Biochemist: The site offers greasy leucine, methionine and phenylalanine side chains mixed with polar and charged ones. How does a binder cover the first kind without burying the second unpaired?

Structural biologist: That is the problem posed by this largely helical surface of a hemerythrin family protein from Geothrix. Every structure and binding effect here is a model's informed guess, and none is measured.

Biochemist: The target is: MWFSKQISAPEPKQPFFAWSSEEHSVGIRVFDQEHQRLVALMSQVHIALMEKHDRTLALERLEFLIAQARSHFDHEEGVMGNIEFAERDAHMAEHTALIEQANALLQKVQNGSLSALAISAFLKDWLSHMQILDRKYVATMRRHGLR

The starting minibinder, our first reference, is: MLREDFLAYLGSLSLEDLEALARLFKDPGDPEWEALYRRIKRFADGEPDGGLDSEEYREFRREFYDYIAEKHPDEFRYFLSSEYGDEFRRFRRR

Predicted complex (target, then binder):
């Protein structure tokens, strides 16, 4: 009796938070590695919410994502200082705003006030903002020999 | 009848939820996505007195559906088969 040897379809790989060099790379190796780590953490938040239905795990991953993003921003800001990047102060202000937005999101997730769609939409937008910002420093960093 | 069912589902969403859906499909630097998003913000800020029943909003929902289904088919397929699609699946069964 072998009716339902379960042809389990492979679970769809989630495409919303998958690293794509074409989409995400800024062309500075150390920062691309850090960006890849941030995208992977966003994927872990998404998976915790959408596949595992585990809000505690999602919160832990989101907290870790925010900490890693702060560390990444500190690294970028240090390099901007070393090369005297003209728009450094404006860039730092944007980094501060991104962290404040993420912390505000974290509080709403802790209170149970946001849907998984709303959380994922925020992370998608947040990632896009970081990429737009980070492309602004690329020409200057390359002129200073960064790869 | 996926298109008809999803368009009806989009019509049942608040503008806040439609905005979140648009942000999930955000394509940075794509002028088509940017134009769609600006229209959502315009509806949210000064939508017609007829609100979400206006012909302008119905036309927008068709354009939005066509954008996600045609330009982002892998993301849309995942959306429909994953937990993102739970509300749509419940809506469809009504």
């Amino acid at each position: 009796m072998w009716f339902s040897k379960q042809i389990s379809a492979p679970e769809p790989k989630q495409p919303f938070f998958a690293w794509s060099s074409e989409e995400h790379s800024v062309g500075i190796r150390v920062f691309d590695q850090e960006h890849q780590r941030l995208v992977a953490l966003m994927s872990q938040v998404h998976i915790a919410l959408m596949e595992k239905h585990d809000r505690t795990l999602a919160l832990e991953r989101l907290e870790f994502l925010i900490a890693q993003a702060r560390s990444h921003f500190d690294h970028e800001e240090g390099v901007m200082g070393n090369i005297e990047f003209a728009e450094r102060d404006a860039h730092m202000a944007e980094h501060t705003a991104l962290i404040e937005q993420a912390n505000a999101l974290l509080q709403k997730v802790q209170n149970g006030s946001l849907s998984a769609l709303a959380i994922s939409a925020f992370l998608k937008d947040w990632l896009s903002h970081m990429q737009i910002l980070d492309r602004k420093y690329v020409a200057t960093m390359r002129r200073h020999g960064l790869r | 009848m996926l298109r008809e069912d999803f368009l009806a589902y989009l019509g049942s969403l608040s503008l806040e939820d439609l905005e979140a859906l648009a942000r999930l499909f955000k394509d940075p630097g794509d002028p088509e996505w940017e134009a769609l998003y600006r229209r959502i913000k315009r509806f949210a800020d000064g939508e017609p007195d007829g609100g979400l029943d206006s012909e302008e909003y119905r036309e927008f929902r068709r354009e939005f559906y066509d954008y996600i289904a045609e330009k982002h088919p892998d993301e849309f397929r995942y959306f429909l088969s994953s937990e993102y699609g739970d509300e749509f699946r419940r809506f469809r069964r009504r």

The first mutant combines R23S, L24A and P28E. In binder helix 2, Arg23 touches target Ala121, and Leu24 meets target Phe16, Leu117 and Ser120. Loop residue Pro28 grazes target Glu23 and Ser128. Is this neutral for binding?

Structural biologist: No, it is predicted to be very detrimental, with no reliable binding pose. Shrinking Leu24 may leave a hydrophobic gap, but the edits can't be separated.

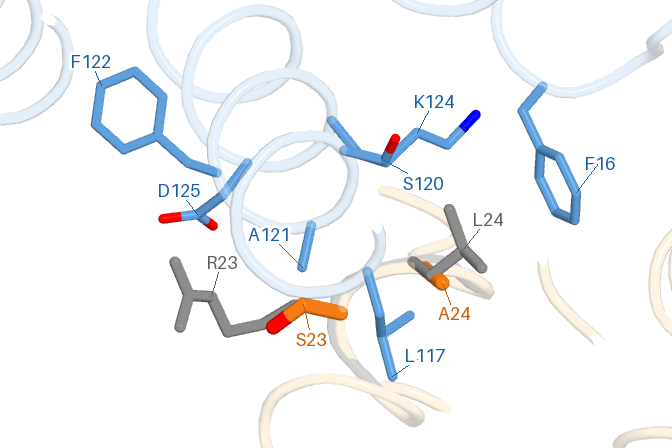
L24A and R23S overlaid on the reference pose near target Phe16, Leu117 and Ala121, with old side chains gray, new ones orange and target residues blue. In every panel, a dashed line is a polar contact in that particular model; the text goes by what most predictions agree on, which may be fewer bonds.

Biochemist: Binder Ala22, in helix 2, has no lasting target contact. Could A22P cost some grip?

Structural biologist: Yes, the predicted grip loosens greatly, and the placement becomes uncertain. Proline lacks a backbone amide hydrogen and probably distorts this contact-bearing helix.

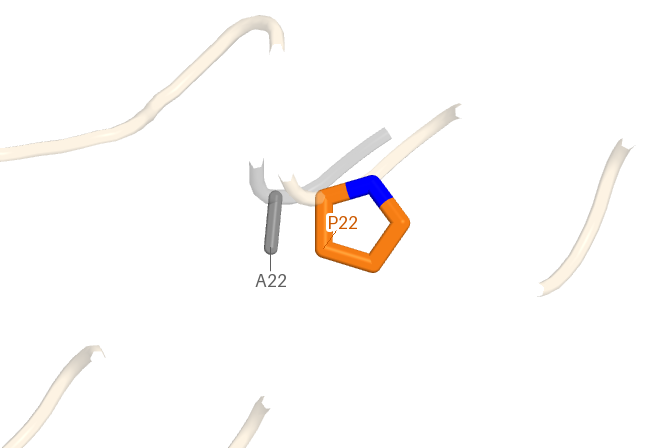
A22P, with no target residue close enough to draw.

Biochemist: Next come L21K, K26Y and Y78K. Binder Leu21 brushes target Leu117. Loop residue Lys26 salt-bridges target Asp125 and touches Ser128. Tyr78, in helix 5, lies along target Pro12 through Phe16 and hydrogen-bonds to His46. Should this mutant bind worse?

Structural biologist: Yes, far worse than the reference in the prediction, with no settled pose. Losing either the aromatic ring or the salt bridge could contribute.

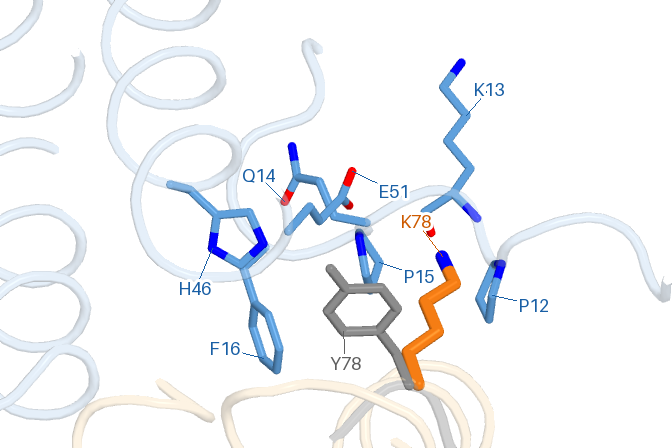
Y78K overlaid on the reference pose near target Pro15, Phe16 and His46.

Biochemist: Binder His72 sits in a loop without steady target contact. H72K would impair recognition: true?

Structural biologist: True, predicted recognition suffers badly, and no convincing complex emerges. The contacts don't explain why.

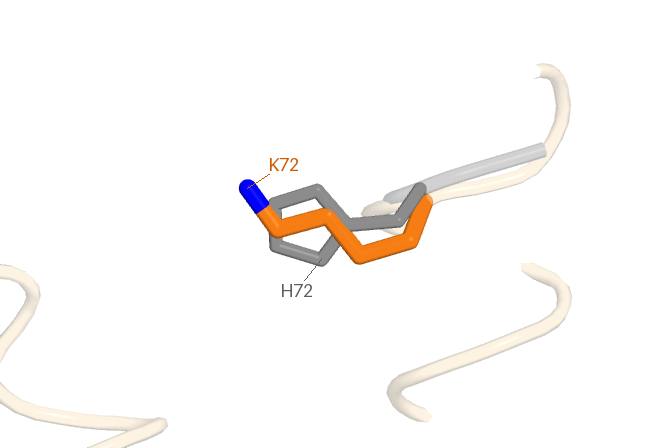
H72K overlaid on the reference pose, with no target residue in range.

Biochemist: L24M alone changes the leucine against target Phe16, Leu117 and Ser120. Where does it land relative to the reference?

Structural biologist: Plainly below it in predicted binding, with an uncertain pose. Methionine is hydrophobic too, so leucine's branched shape may matter.

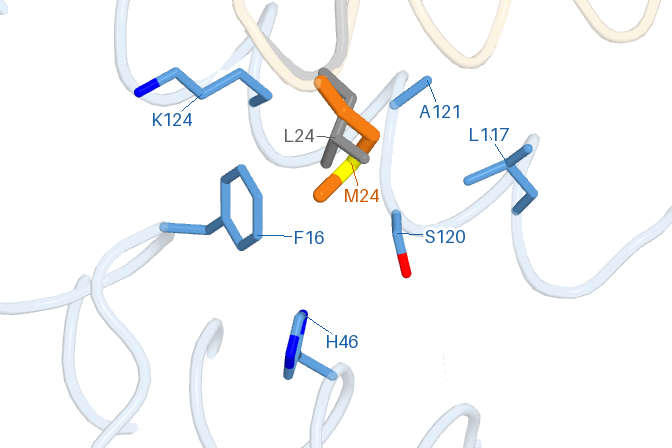
L24M near target Phe16, Leu117 and Ser120.

Biochemist: Now L24Y, E75I and E83N, changing that leucine again. Binder Glu75, in helix 5, touches target Pro15 and Phe16. Glu83, in helix 6, touches target Met50 and hydrogen-bonds to His53. Is this a poorer binder?

Structural biologist: Yes, it is expected to be much poorer, and it has no dependable pose. Separate contact patches change together, so the cause is unclear.

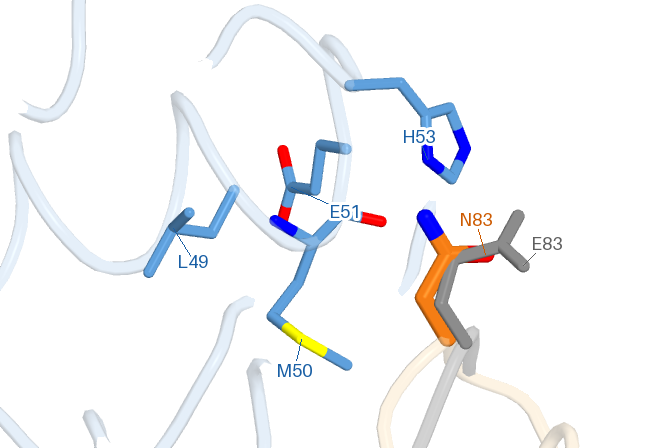
E83N overlaid on the reference pose near target Met50 and His53.

Biochemist: Is L24Y by itself neutral, putting a ring where leucine meets target Phe16 and Leu117?

Structural biologist: No, the computed harm is large, and the binder's position is unresolved. Tyrosine may be too bulky, again suggesting a fit specific to leucine.

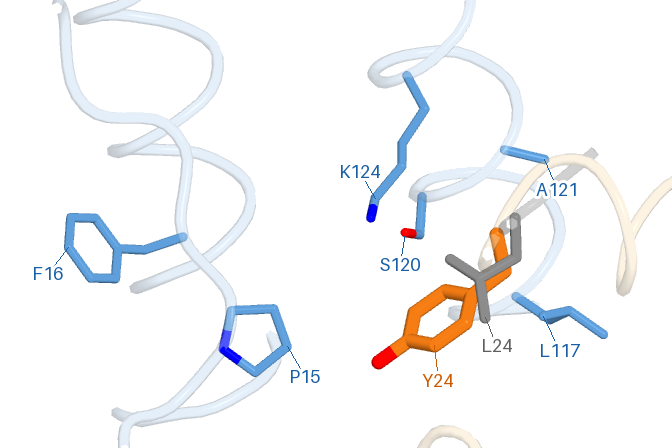
L24Y near target Phe16, Leu117 and Ser120.

Biochemist: K26M, E75D and E83R alter the binder's contacts with target Asp125, Pro15 and His53, respectively. Could they weaken its hold?

Structural biologist: Yes, the modelled hold weakens sharply, leaving no trustworthy pose. Methionine cannot form the salt bridge and aspartate has less reach, but no edit can be singled out.

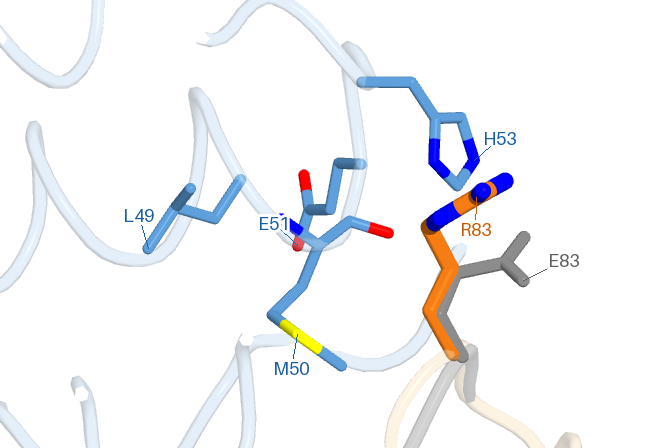
E83R overlaid on the reference pose near target Met50 and His53.

Biochemist: Y78F keeps the ring beside target Pro15 and Phe16 but removes the hydroxyl from a residue that hydrogen-bonds to target His46. For deciding what to keep, should it bind worse?

Structural biologist: Yes, the prediction is far worse, without a clear docking arrangement. The hydroxyl probably helps anchor the ring at this partly polar spot.

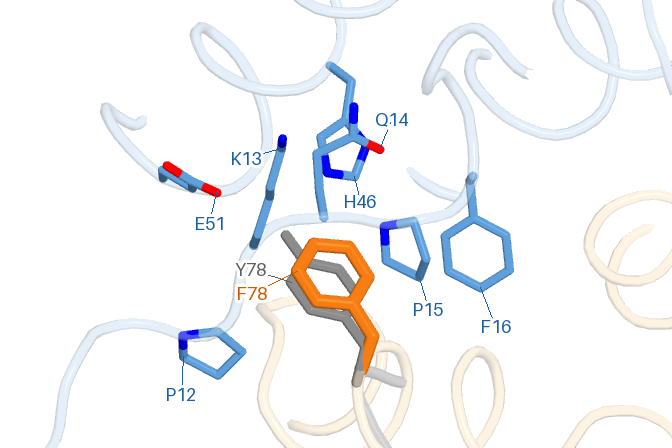
Y78F overlaid on the reference pose near target Phe16, His46 and Glu51.

Biochemist: Take K26Y, P28S and D74Y. Binder Lys26 pairs with target Asp125, Pro28 skims target Ser128, and Asp74, in helix 5, skims target Pro15. Is it true that recognition would suffer?

Structural biologist: True, severely, according to the model, which can't place the binder reliably. The lost charge pair or a floppier loop might be responsible.

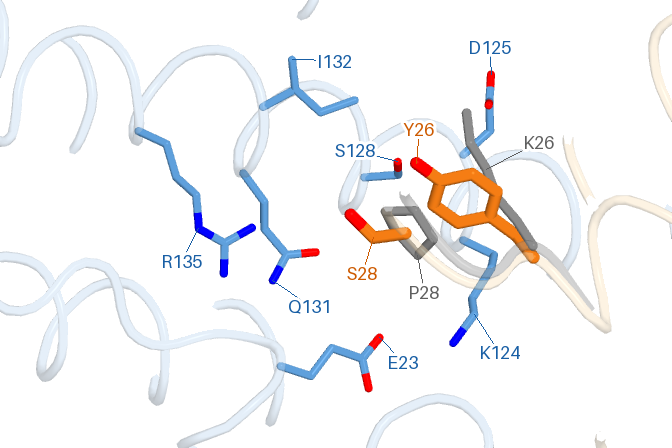
K26Y and P28S overlaid on the reference pose near target Asp125 and Ser128.

Biochemist: Next are D17F, L24Q and Y84W. In binder helix 2, Asp17 grazes target Leu117, which Leu24 also contacts. Tyr84, in helix 6, meets target Phe16, Met50 and Leu117 and hydrogen-bonds to His46 and Ser120. Where does this mutant land?

Structural biologist: Far below the reference in predicted binding, with no firm pose. Polar glutamine may suit the greasy patch poorly, and tryptophan may crowd it.

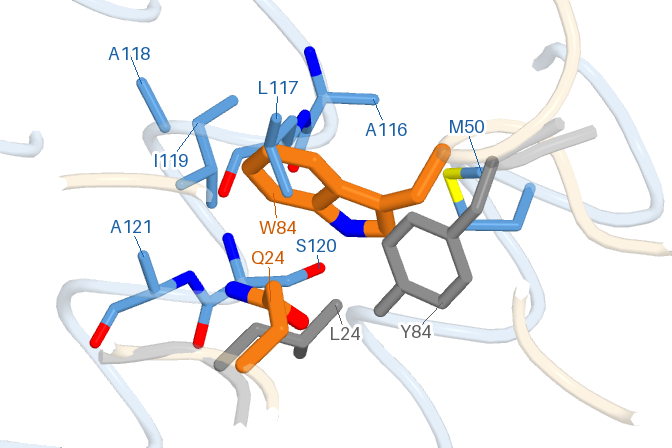
Y84W and L24Q overlaid on the reference pose near target Met50, Leu117 and Ser120.

Biochemist: D5Y is in binder helix 1, E19I in helix 2 and L52E in a loop. None of the old residues steadily touches the target. Is this a poorer binder?

Structural biologist: Yes, much poorer by prediction, and its pose is doubtful. Contacts offer no explanation, though the binder's own fold might be disturbed.

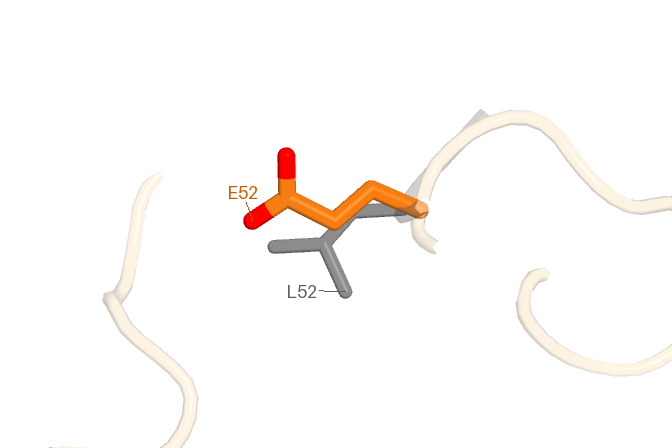
L52E overlaid on the reference pose, with no target residue nearby.

Biochemist: Is K26Y alone neutral, replacing the lysine that contacts target Asp125 and Ser128?

Structural biologist: No, it is predicted to be highly detrimental, and no pose stands out. Tyrosine can't supply the positive charge that Asp125 presumably favors. This edit could suffice to explain both earlier mutants containing it.

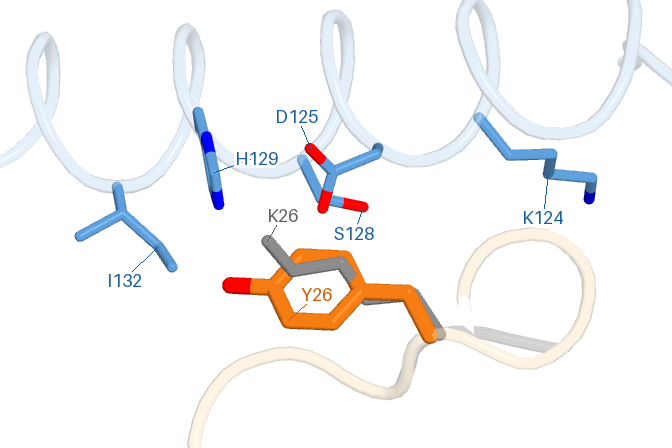
K26Y near target Lys124, Asp125 and Ser128.

Biochemist: Could P28F cost some grip, given proline's light contact with target Glu23 and Ser128?

Structural biologist: Yes, the expected grip is far looser, with the binder's placement in doubt. Proline may hold the loop carrying binder Lys26 in shape.

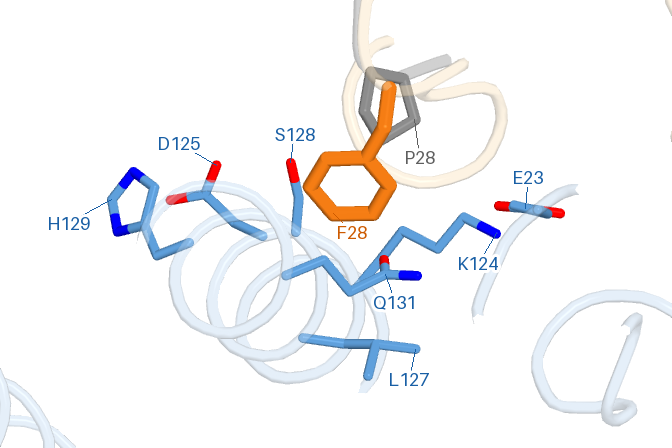
P28F overlaid on the reference pose near target Glu23, Asp125 and Ser128.

Biochemist: Binder Leu13, in the loop before helix 2, has no regular target contact. Should L13F bind worse than the reference?

Structural biologist: No, it is predicted to bind better, and it becomes the reference. Phe13 has no steady target contact either, and binder Lys26 loses its close packing with target Asp125 while keeping the salt bridge. The contacts don't explain the gain, but the ring may improve packing within the binder.

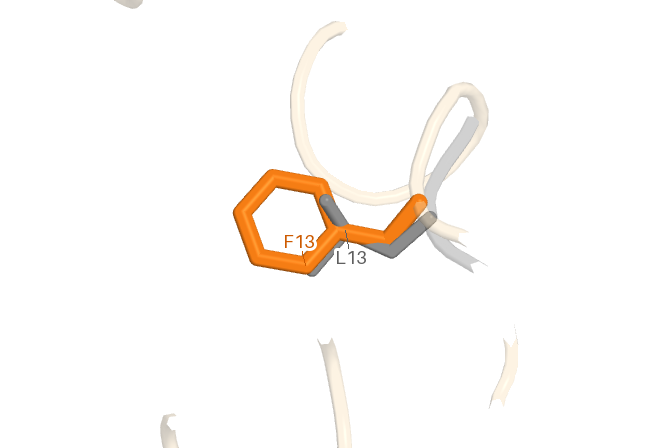
L13F, with no target residue close enough to draw.

Biochemist: Keeping Phe13, add L15P, H72K and E83R. Binder Leu15, at the start of helix 2, and His72 make no steady target contact, while Glu83 touches target Met50 and hydrogen-bonds to His53. These edits would impair recognition: true?

Structural biologist: Not true; predicted recognition improves greatly, and all are kept. Pro15 and Lys72 stay off the interface. Arg83 hydrogen-bonds to the backbone of target Leu49, makes a backbone-to-backbone hydrogen bond with Met50, and lies against Met50, His53 and Ala116.

Binder Phe79 and Ser82 now also reach target Met50. Tyr84 leaves target His46 and hydrogen-bonds to the backbone of Leu117, and Lys26 leaves target Ser128.

Arginine plausibly suits the exposed carbonyls at the end of a target helix, and proline is tolerated better at a helix's start than its middle. Still, no edit earns sole credit. H72K alone and E83R in another combination both fared badly before L13F, so context seems to matter.

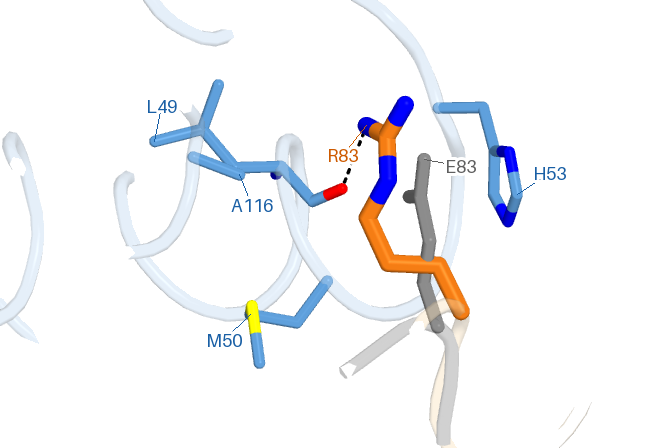
E83R near target Leu49, Met50, His53 and Ala116.

Biochemist: Which design is best overall?

Structural biologist: That last one, with L13F, L15P, H72K and E83R. Its predicted binding is far better than the start's, and its interface is modelled with confidence.

Its sequence is: MLREDFLAYLGSFSPEDLEALARLFKDPGDPEWEALYRRIKRFADGEPDGGLDSEEYREFRREFYDYIAEKKPDEFRYFLSSRYGDEFRRFRRR

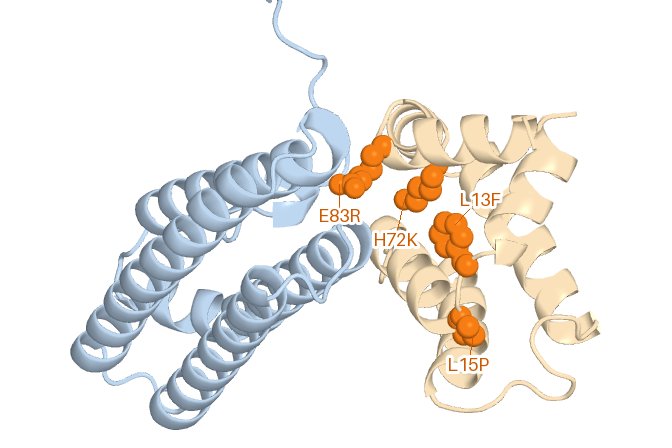
The final complex, with the target pale blue, the binder pale orange and the changed side chains as orange spheres.

Biochemist: So what does this target want from a binder?

Structural biologist: The predictions favor hydrophobic cover for target Phe16, Met50 and Leu117, edged with polar anchors. At binder position 24 they prefer leucine to methionine or tyrosine, supported by Ala20, Leu21 and Phe25. At 78 they favor tyrosine, whose ring meets target Pro15 and Phe16 and which hydrogen-bonds to target Glu51 in the final design.

Target Asp125 appears to want positive charge, supplied by binder Lys26 and, in the final design, Arg23. Binder Phe79, Arg83 and Tyr84 gather around target Met50, the latter two also bonding to the target's backbone, although their individual worth is untested.

The predictions argue against proline in the middle of helix 2, an aromatic ring at binder position 26 or 28, and removing the hydroxyl of Tyr78. They also caution against assuming that residues away from the interface are free to change.